# Designing a nanobody against a bacterial PASTA domain-containing protein

The target is a bacterial PASTA domain-containing protein: MKVTVNKTEIEIFQGATVGDAIRAYYSFHGQRVPSPLPEAEDAYGNRVAHDGALTEGSRLTVNVSFPD

The starting nanobody, numbered sequentially along its chain, is: EVQLLESGGGLVQPGGSLRLSCAASGFSFDDYEDSWVRQAPGKGPEWVSGINWDGDNTYYADSVQGRFTISRDNSKNTLYLQMNSLRAEDTAVYYCARVDYSIDSSTGTLIVSESRGQGTLVTVSS

Backbone model:
């Protein structure tokens, strides 16, 4: 399924969670995955749980600061 | 394709310790992360701990920080979870998982795939 995190397109396995997408986003940028994970928001600005399920076309925003 | 097999589960008293093992076989890409995920009866899966392929970066959920230690022995292609100071709430089926990362060179898309073992039961009860 295809999702985005901060405009980065990710093709991820079925059954993946919001947390899985955030960890993949950090891996894409070569960065250490923080603990706890940063808060994520959906396309409407609603906070979403890290254990929340992803769906095809999910668009997530996380507030992170690292070079890209 | 990578295949994962967990072992080391069992019954332990609160405050006790267990060490889980996960034997990996088959092919993986060079960029991957291994993790432990647990599922308590009647609950959804909970990510517990992760380690990258070179072992320099380890990660823990807040619920296990300071009690659990993830490690890997590359000569045996085996992942470990040392669980100390166990509590009743740690009771779950523990799965190891390998998440492989690759980039589609034609599109630049990050490709994320997962392999997961069958699980090993840990019961913490007095």
């Amino acid at each position: 399924m295809k999702v985005t995190v901060n405009k980065t397109e990710i093709e991820i396995f079925q059954g993946a969670t919001v947390g899985d997408a955030i960890r993949a986003y950090y891996s894409f940028h070569g960065q250490r995955v923080p603990s706890p994970l940063p808060e994520a928001e959906d396309a409407y600005g609603n906070r979403v749980a890290h254990d929340g399920a992803l769906t095809e076309g999910s668009r997530l925003t996380v507030n992170v600061s690292f070079p890209d | 394709e990578v295949q994962l097999l967990e072992s080391g589960g069992g019954l332990v008293q609160p405050g006790g310790s267990l060490r889980l093992s996960c034997a990996a076989s088959g092919f993986s890409f060079d960029d991957y992360e291994d993790s432990w995920v647990r599922q308590a009866p009647g609950k959804g899966p909970e990510w517990v701990s992760g380690i990258n392929w070179d072992g320099d970066n380890t990660y823990y959920a807040d619920s296990v920080q300071g009690r659990f230690t993830i490690s890997r022995d590359n000569s045996k292609n085996t992942l470990y979870l040392q669980m100390n100071s166990l509590r009743a709430e740690d009771t779950a089926v523990y799965y190891c998982a390998r998440v492989d990362y690759s980039i589609d060179s034609s599109t630049g898309t990050l490709i994320v795939s997962e392999s997961r073992g069958q699980g090993t039961l840990v019961t913490v009860s007095s």

All structures and changes in binding described here are computed predictions, not measurements.

## CDR3 and its CDR2 neighbors

Round 1 makes the binder mutations G108D and V112I. Gly108 grazes target Phe28, while Val112 rests on target Ile12 and Phe13 and forms backbone hydrogen bonds with Glu11 and Phe13. What is the expected affinity change?

Prediction: A large decrease, with no reliable pose to explain it. The starting design remains the parent sequence, on which the next mutations are made.

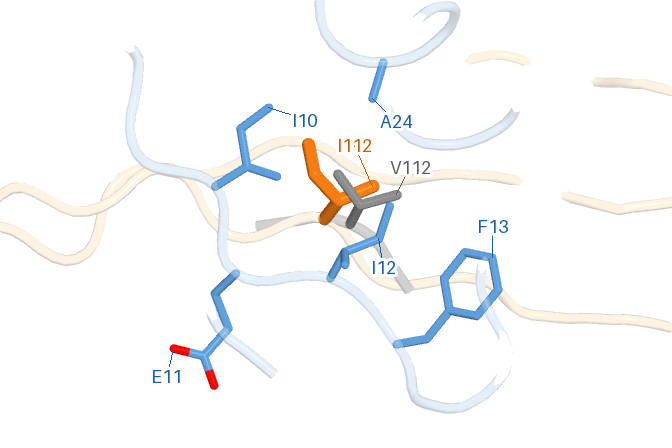
V112I, with the old side chain gray, the new one orange, and target residues, including Ile12 and Phe13, blue. In every panel, a dashed line is a polar contact in that particular model; a bond that most other predictions lack is treated as absent in the text.

Round 2 pairs D56L with T109R. Binder Asp56 brushes target Arg32, and Thr109 lies along target residues 9 to 11, hydrogen-bonding to Glu9. How would you describe the impact on binding?

Prediction: Negligible, most likely, so the parent sequence stays. Arg109 forms a salt bridge with target Glu9 but approaches the positive Lys2, and binder Leu110 loses its backbone bond to Glu9. These effects may cancel.

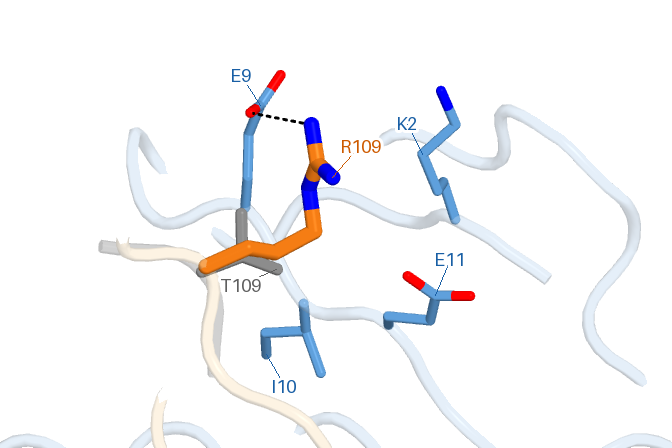
T109R beside target Lys2, Glu9, Ile10 and Glu11.

In round 3, Y59R and Y101F replace binder tyrosines, the first touching target Val33 and the second target Ala24 and Ser27. Does the pair help or hurt binding, or is it neutral?

Prediction: It hurts and is dropped. The pose is uncertain, so the contacts offer no explanation.

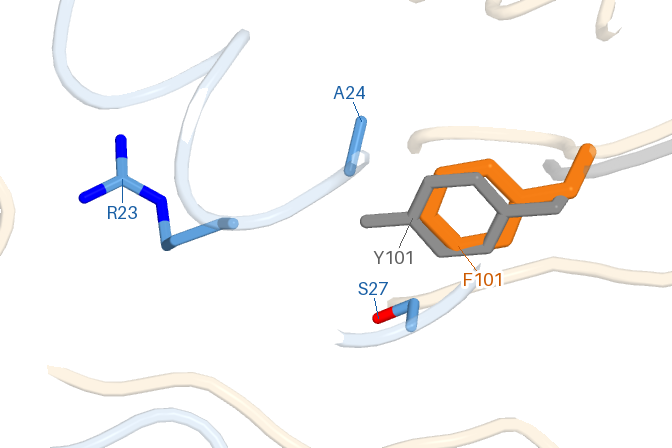
Y101F near target Arg23, Ala24 and Ser27.

Round 4 tries L110F and V112W. Both binder residues pair with the target's backbone, with Leu110 against target Ile10, Ala24 and Phe28, and Val112 against Ile12 and Phe13. Would you expect a looser hold?

Prediction: Yes, much looser, and neither is kept. No dependable pose emerges; the rings may be too bulky for the space between the target's strand and helix.

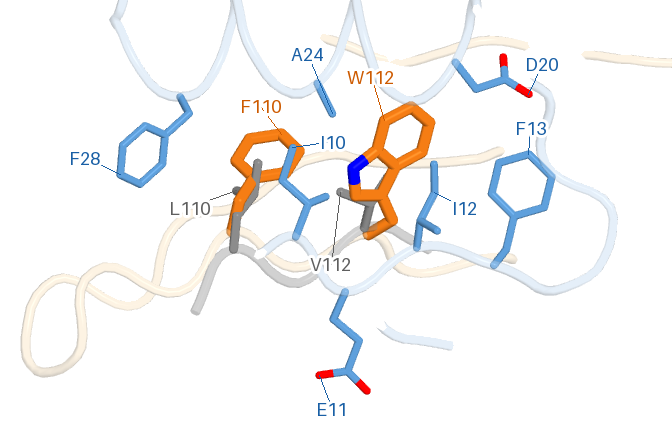
L110F and V112W among target Ile10, Ile12, Phe13, Ala24 and Phe28.

Round 5 combines G108L and E114I. Binder Gly108 just reaches target Phe28, and Glu114 leans on target Phe13. Is binding gained or reduced?

Prediction: Greatly reduced, so the parent sequence stands. The binder cannot be placed with confidence, leaving the cause open.

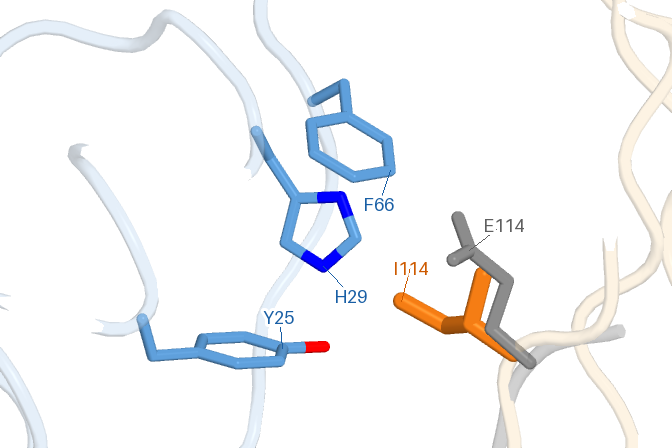
E114I with target Tyr25, His29 and Phe66, the old binder laid onto the new pose.

## Along the target's strand to Phe13

Round 6 introduces F29S, V99H and T109I. Binder Phe29 and Val99 make no lasting target contact, while Thr109 hydrogen-bonds to target Glu9 and also touches Ile10 and Glu11. What affinity change do you expect?

Prediction: An increase, and all three enter the parent sequence. His99 now meets target Phe13. Ile109 touches target Glu9 and Ile10 without the hydrogen bond, and both it and binder Ile111 ease off Glu11. The new contact between rings may explain the gain, though no mutation is tested alone.

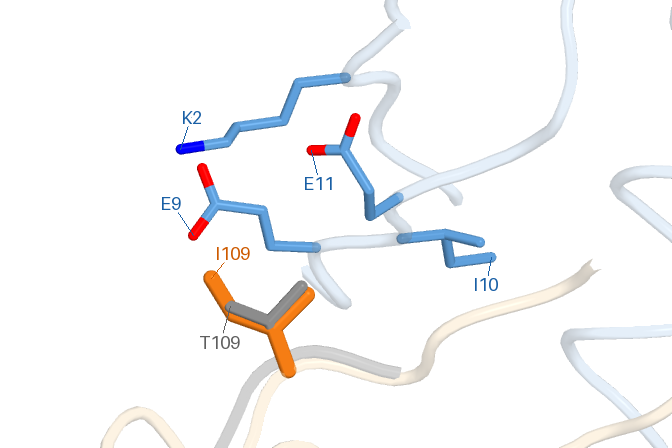
T109I beside target Lys2, Glu9, Ile10 and Glu11.

Round 7 makes L110N and S113E. Binder Leu110 sits against target Ile10, Ala24 and Phe28, with a backbone bond to Glu11; Ser113 skims target Phe13. How would you describe the impact on binding?

Prediction: Positive, most likely, and both are carried forward. Asn110 gives up target Ala24, keeps the other contacts and hydrogen-bonds to the backbone of Glu9. Binder Tyr101 and Val112 take over from Ile103 against target Phe28, while binder Ile109 draws back from the strand. A small amide may suit the strand's polar edge and let its neighbors settle against the helix.

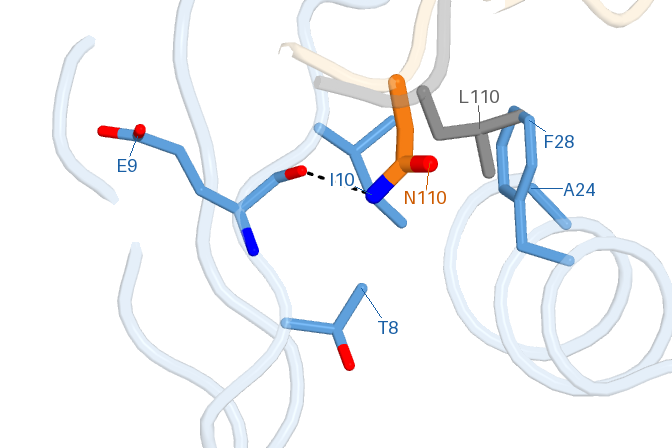
L110N among target Glu9, Ile10, Ala24 and Phe28.

Round 8 tests T58Y and H99Y. Binder Thr58 has no stable target partner, and His99 rests on target Phe13. How do you rate the pair: helps, hurts, or neutral?

Prediction: Hurts, so neither is adopted. Tyr99 still touches target Phe13 and Tyr58 finds no partner, so the contacts do not explain the loss.

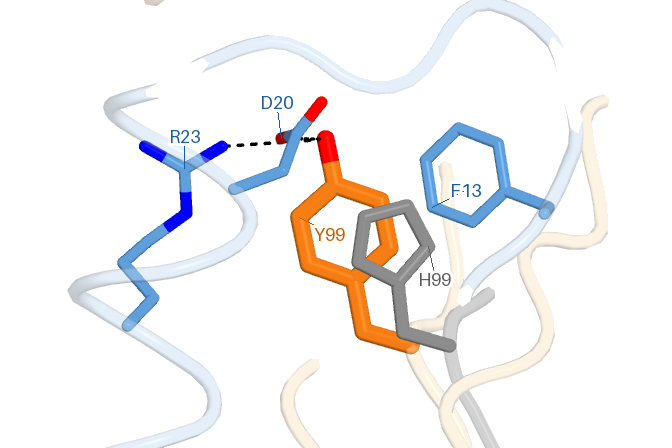
H99Y near target Phe13, Asp20 and Arg23.

## Around the target's helix and loops

Round 9 brings together T58Y, Y59I and E113H. Binder Thr58 lacks a steady contact, Tyr59 lies on target Val33, and Glu113 grazes target Phe13. Would you expect these to loosen the binder's hold?

Prediction: Yes, it loosens greatly, and the parent sequence stays. The pose is unreliable, though losing the broad ring against target Val33 is one possible cause.

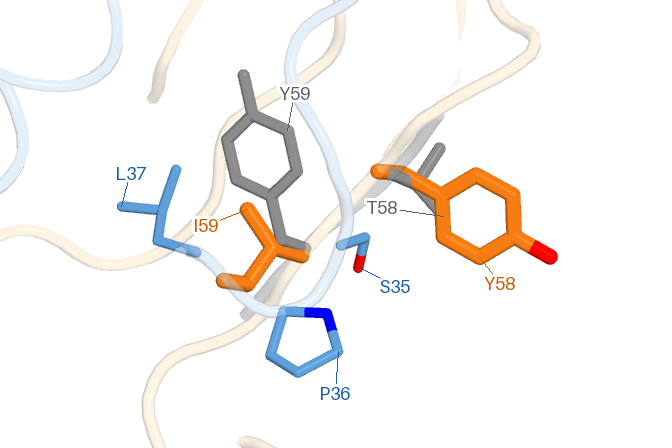
Y59I and T58Y with target Ser35, Pro36 and Leu37, the old binder laid onto the new pose.

Round 10 tries H99I and V112F. Both binder residues touch target Phe13, and Val112 also pairs with the target's backbone and contacts its Ile12 and Phe28. Is binding gained or reduced?

Prediction: Sharply reduced, with no settled pose, and both are discarded. Isoleucine, tryptophan and phenylalanine at 112 have each accompanied a large loss, which suggests room for little more than valine.

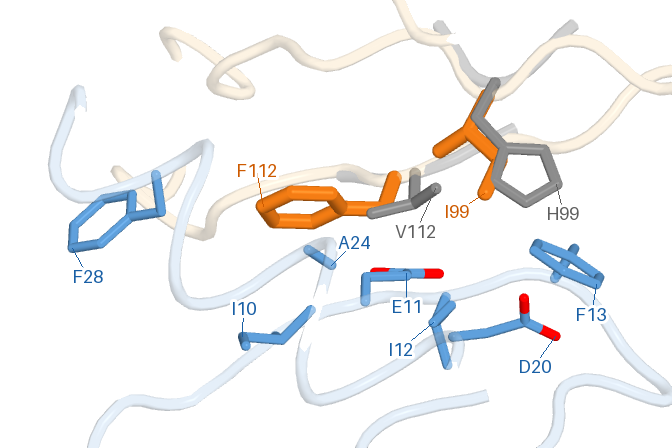
V112F and H99I among target Ile12, Phe13, Asp20 and Phe28.

Round 11 pairs T58D with Y101L. Binder Thr58 has no regular contact, whereas Tyr101 covers Ala24, Ser27 and Phe28 on the target's helix. What is the expected affinity change?

Prediction: A large decrease, so the pair is set aside. No trustworthy pose results, but leucine may cover the helix less well than a flat ring does.

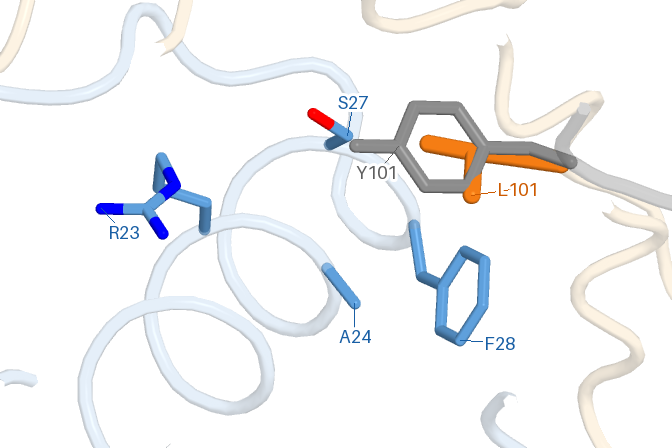
Y101L beside target Arg23, Ala24, Ser27 and Phe28.

Round 12 makes D31N and I109T. Binder Asp31, in CDR1, has no consistent contact, and Ile109 now only brushes target Glu9 and Glu11. How would you describe the impact on binding?

Prediction: Positive, most likely, and both join the parent sequence. Asn31 hydrogen-bonds to target Ser27, while Thr109 just reaches target Glu11. The gain could come from the new bond, from a more polar residue at a position with little packing, or from both.

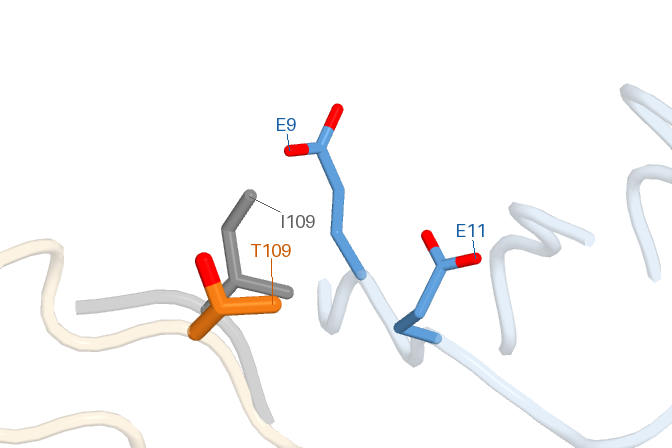
I109T near target Glu9 and Glu11.

Round 13 combines Y59L, S102M and E114V. Binder Tyr59 contacts target Val33, Ser102 skims target Phe28, and Glu114 rests on target Phe13. Does the set help, hurt, or make no difference?

Prediction: It hurts badly and is not kept. Without a clear pose the cause is uncertain, although earlier replacements at 59 and 114 also come with losses.

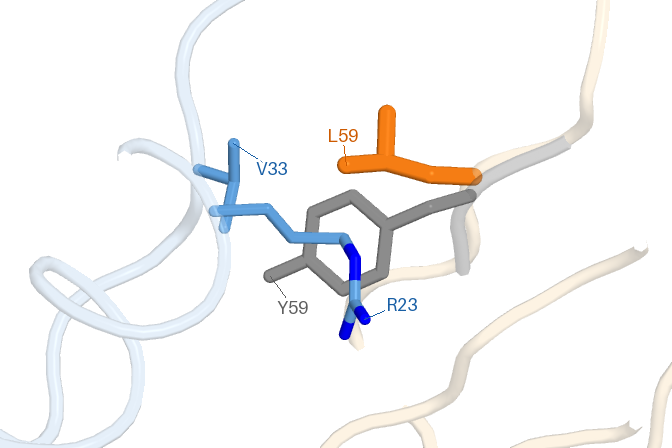
Y59L with target Arg23 and Val33, the old binder laid onto the new pose.

## Between strand and helix, and out to Arg32

Round 14 tests N31D and N110L. Binder Asn31 hydrogen-bonds to target Ser27; Asn110 bonds to the target's backbone at Glu9 and Glu11 and touches Ile10 and Phe28. Would you expect the hold to loosen?

Prediction: Yes, by a lot, so both asparagines stay. Asp31 keeps the Ser27 bond, and Leu110 pairs with the target's backbone and regains Ala24. However, binder Ile103 replaces Tyr101 and Val112 against target Phe28, reversing the shift of round 7, which may be the cost.

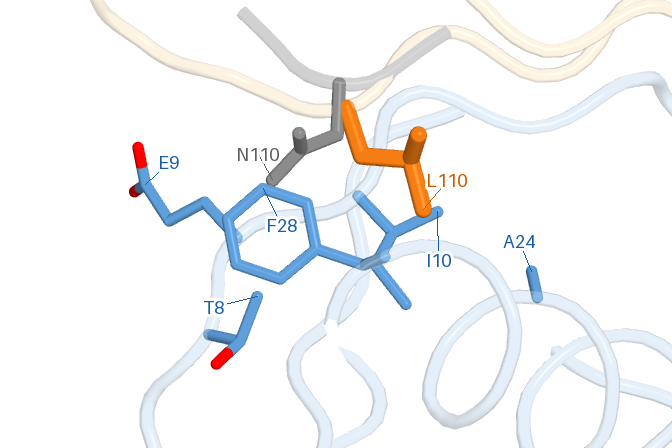
N110L among target Glu9, Ile10, Ala24 and Phe28.

Round 15 tries N110V and I111L. Binder Asn110 links the target's strand to its Phe28, while Ile111 lightly touches target Glu11 and Phe28. Is binding gained or reduced?

Prediction: Reduced, and the parent sequence is unchanged. Val110 pairs with the strand, Leu111 meets target Glu11, and Thr109 bonds to target Glu9. Yet binder Tyr101 and Val112 again yield target Phe28 to Ile103, and Val112 loses its backbone bond to target Phe13. These losses seem to outweigh the additions.

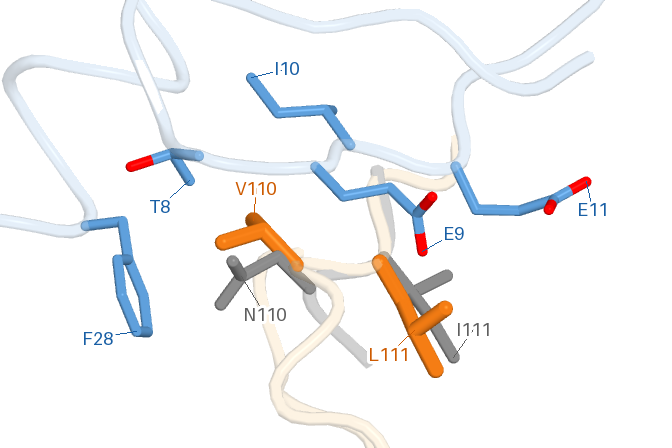
N110V and I111L beside target Glu9, Ile10, Glu11 and Phe28.

Round 16 pairs N110L with E114M. Binder Asn110 hydrogen-bonds to the target's strand, and Glu114 lies against target Phe13. What affinity change do you expect?

Prediction: A large decrease, so neither is retained. Met114 still touches target Phe13 and Thr109 gains a bond to target Glu9, but with Leu110, binder Tyr101 and Val112 leave target Phe28 again. The repetition points toward position 110, without clearing Met114.

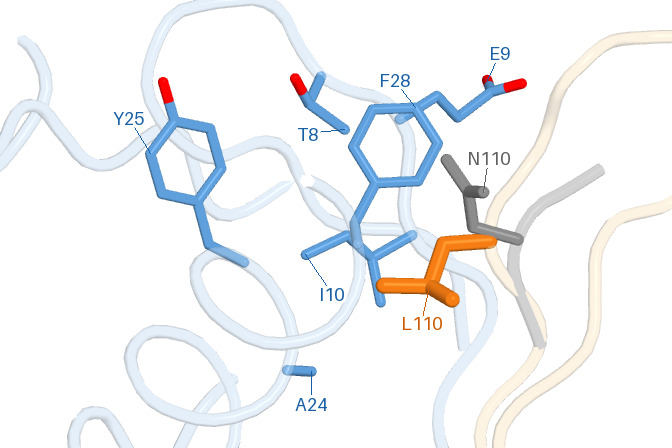
N110L near target Glu9, Ile10, Ala24, Tyr25 and Phe28.

Round 17 makes N57D and I111D. Binder Asn57 rests against target Arg32 and hydrogen-bonds to it, while Ile111 grazes target Glu11 and Phe28. How would you describe the impact on binding?

Prediction: Negligible, most likely, and the parent sequence stands. Asp57 trades the hydrogen bond for a salt bridge, perhaps worth little more where water competes. Asp111 stays at the margin, which may be why its charge is tolerated.

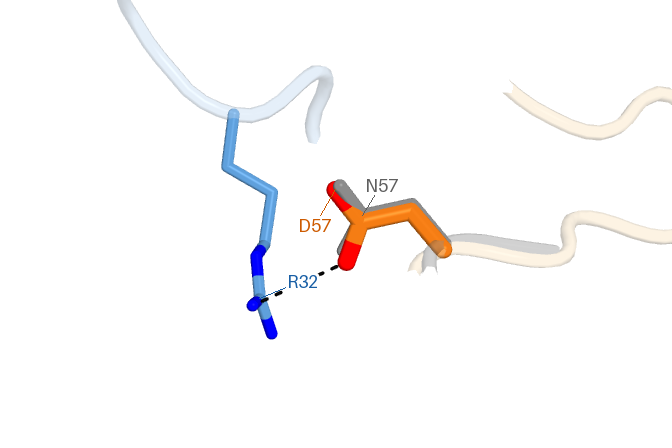
N57D beside target Arg32.

Round 18 combines Y101L, N110V and E114A. Binder Tyr101 covers the target's helix, Asn110 bonds to its strand, and Glu114 touches its Phe13. How do you rate these: helps, hurts, or neutral?

Prediction: Hurts severely, and all are dropped. The new residues reach much the same partners, but binder Val112 loses both target Phe28 and its backbone bond to Phe13. The smaller side chains at 101 and 114 may also bury less surface.

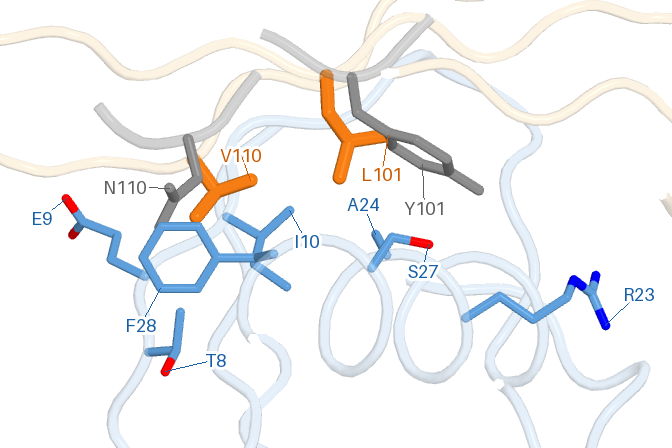
N110V and Y101L among target Glu9, Ile10, Ala24, Ser27 and Phe28.

Round 19 tests H99Q and N110L. Binder His99 sits on target Phe13, and Asn110 bonds to the strand while touching target Ile10 and Phe28. Would you expect a looser hold?

Prediction: Yes, far looser, so neither is adopted. Gln99 keeps target Phe13 and adds a hydrogen bond to Asp20, and binder Tyr59 bonds to the backbone of target Val33. Still, binder Tyr101 and Val112 lose target Phe28, as with every return to Leu110, and the extra bonds apparently cannot compensate.

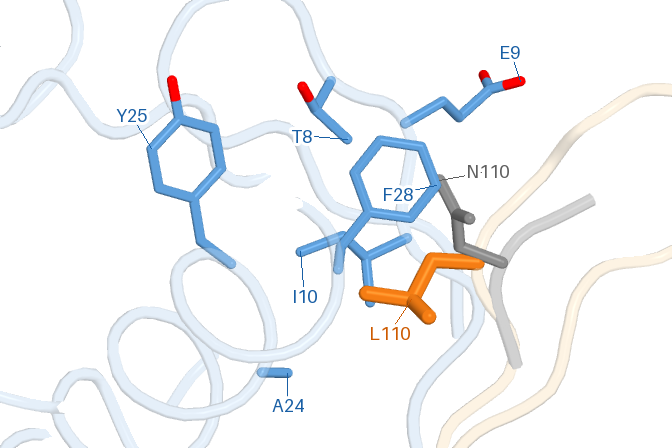
N110L with target Glu9, Ile10, Ala24, Tyr25 and Phe28.

## The whole interface

The best design is the parent sequence from round 12, predicted to bind far better than the start. It carries F29S, D31N, V99H, L110N and S113E: EVQLLESGGGLVQPGGSLRLSCAASGFSSDNYEDSWVRQAPGKGPEWVSGINWDGDNTYYADSVQGRFTISRDNSKNTLYLQMNSLRAEDTAVYYCARHDYSIDSSTGTNIVEESRGQGTLVTVSS

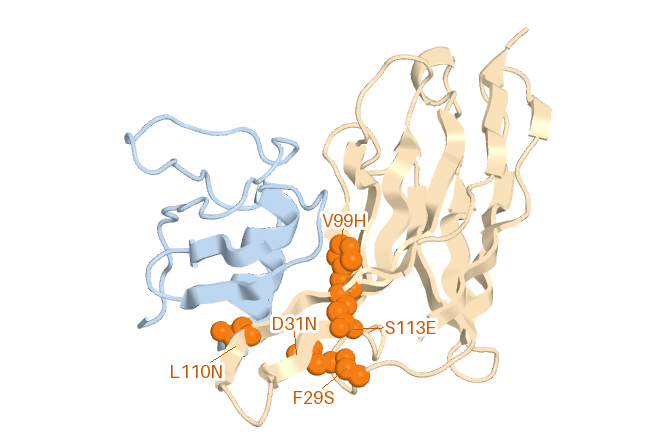
The final complex, with the target pale blue, the binder pale orange, and side chains that differ from the start as orange spheres.

The predictions favor a CDR3 that pairs with the target's backbone at Glu11 and Phe13 while covering its Phe28. At binder position 110 they favor asparagine, which bonds to the backbone of target Glu9, together with a compact valine at 112 and tyrosine at 101 across the helix. Around this core, they favor binder His99 and Glu114 against target Phe13, Tyr59 against target Val33, and Asn31 near target Ser27. Binder position 57 appears to accept asparagine or aspartate opposite target Arg32, and positions 109 and 111 seem tolerant.

The predictions argue against leucine or valine at 110, larger side chains at 112, hydrophobic replacements at 114, and replacing Tyr59 or Tyr101. Because mutations always come in groups, each preference is an inference. Overall, added hydrogen bonds appear to count for little when the binder's Tyr101 and Val112 give up the target's Phe28.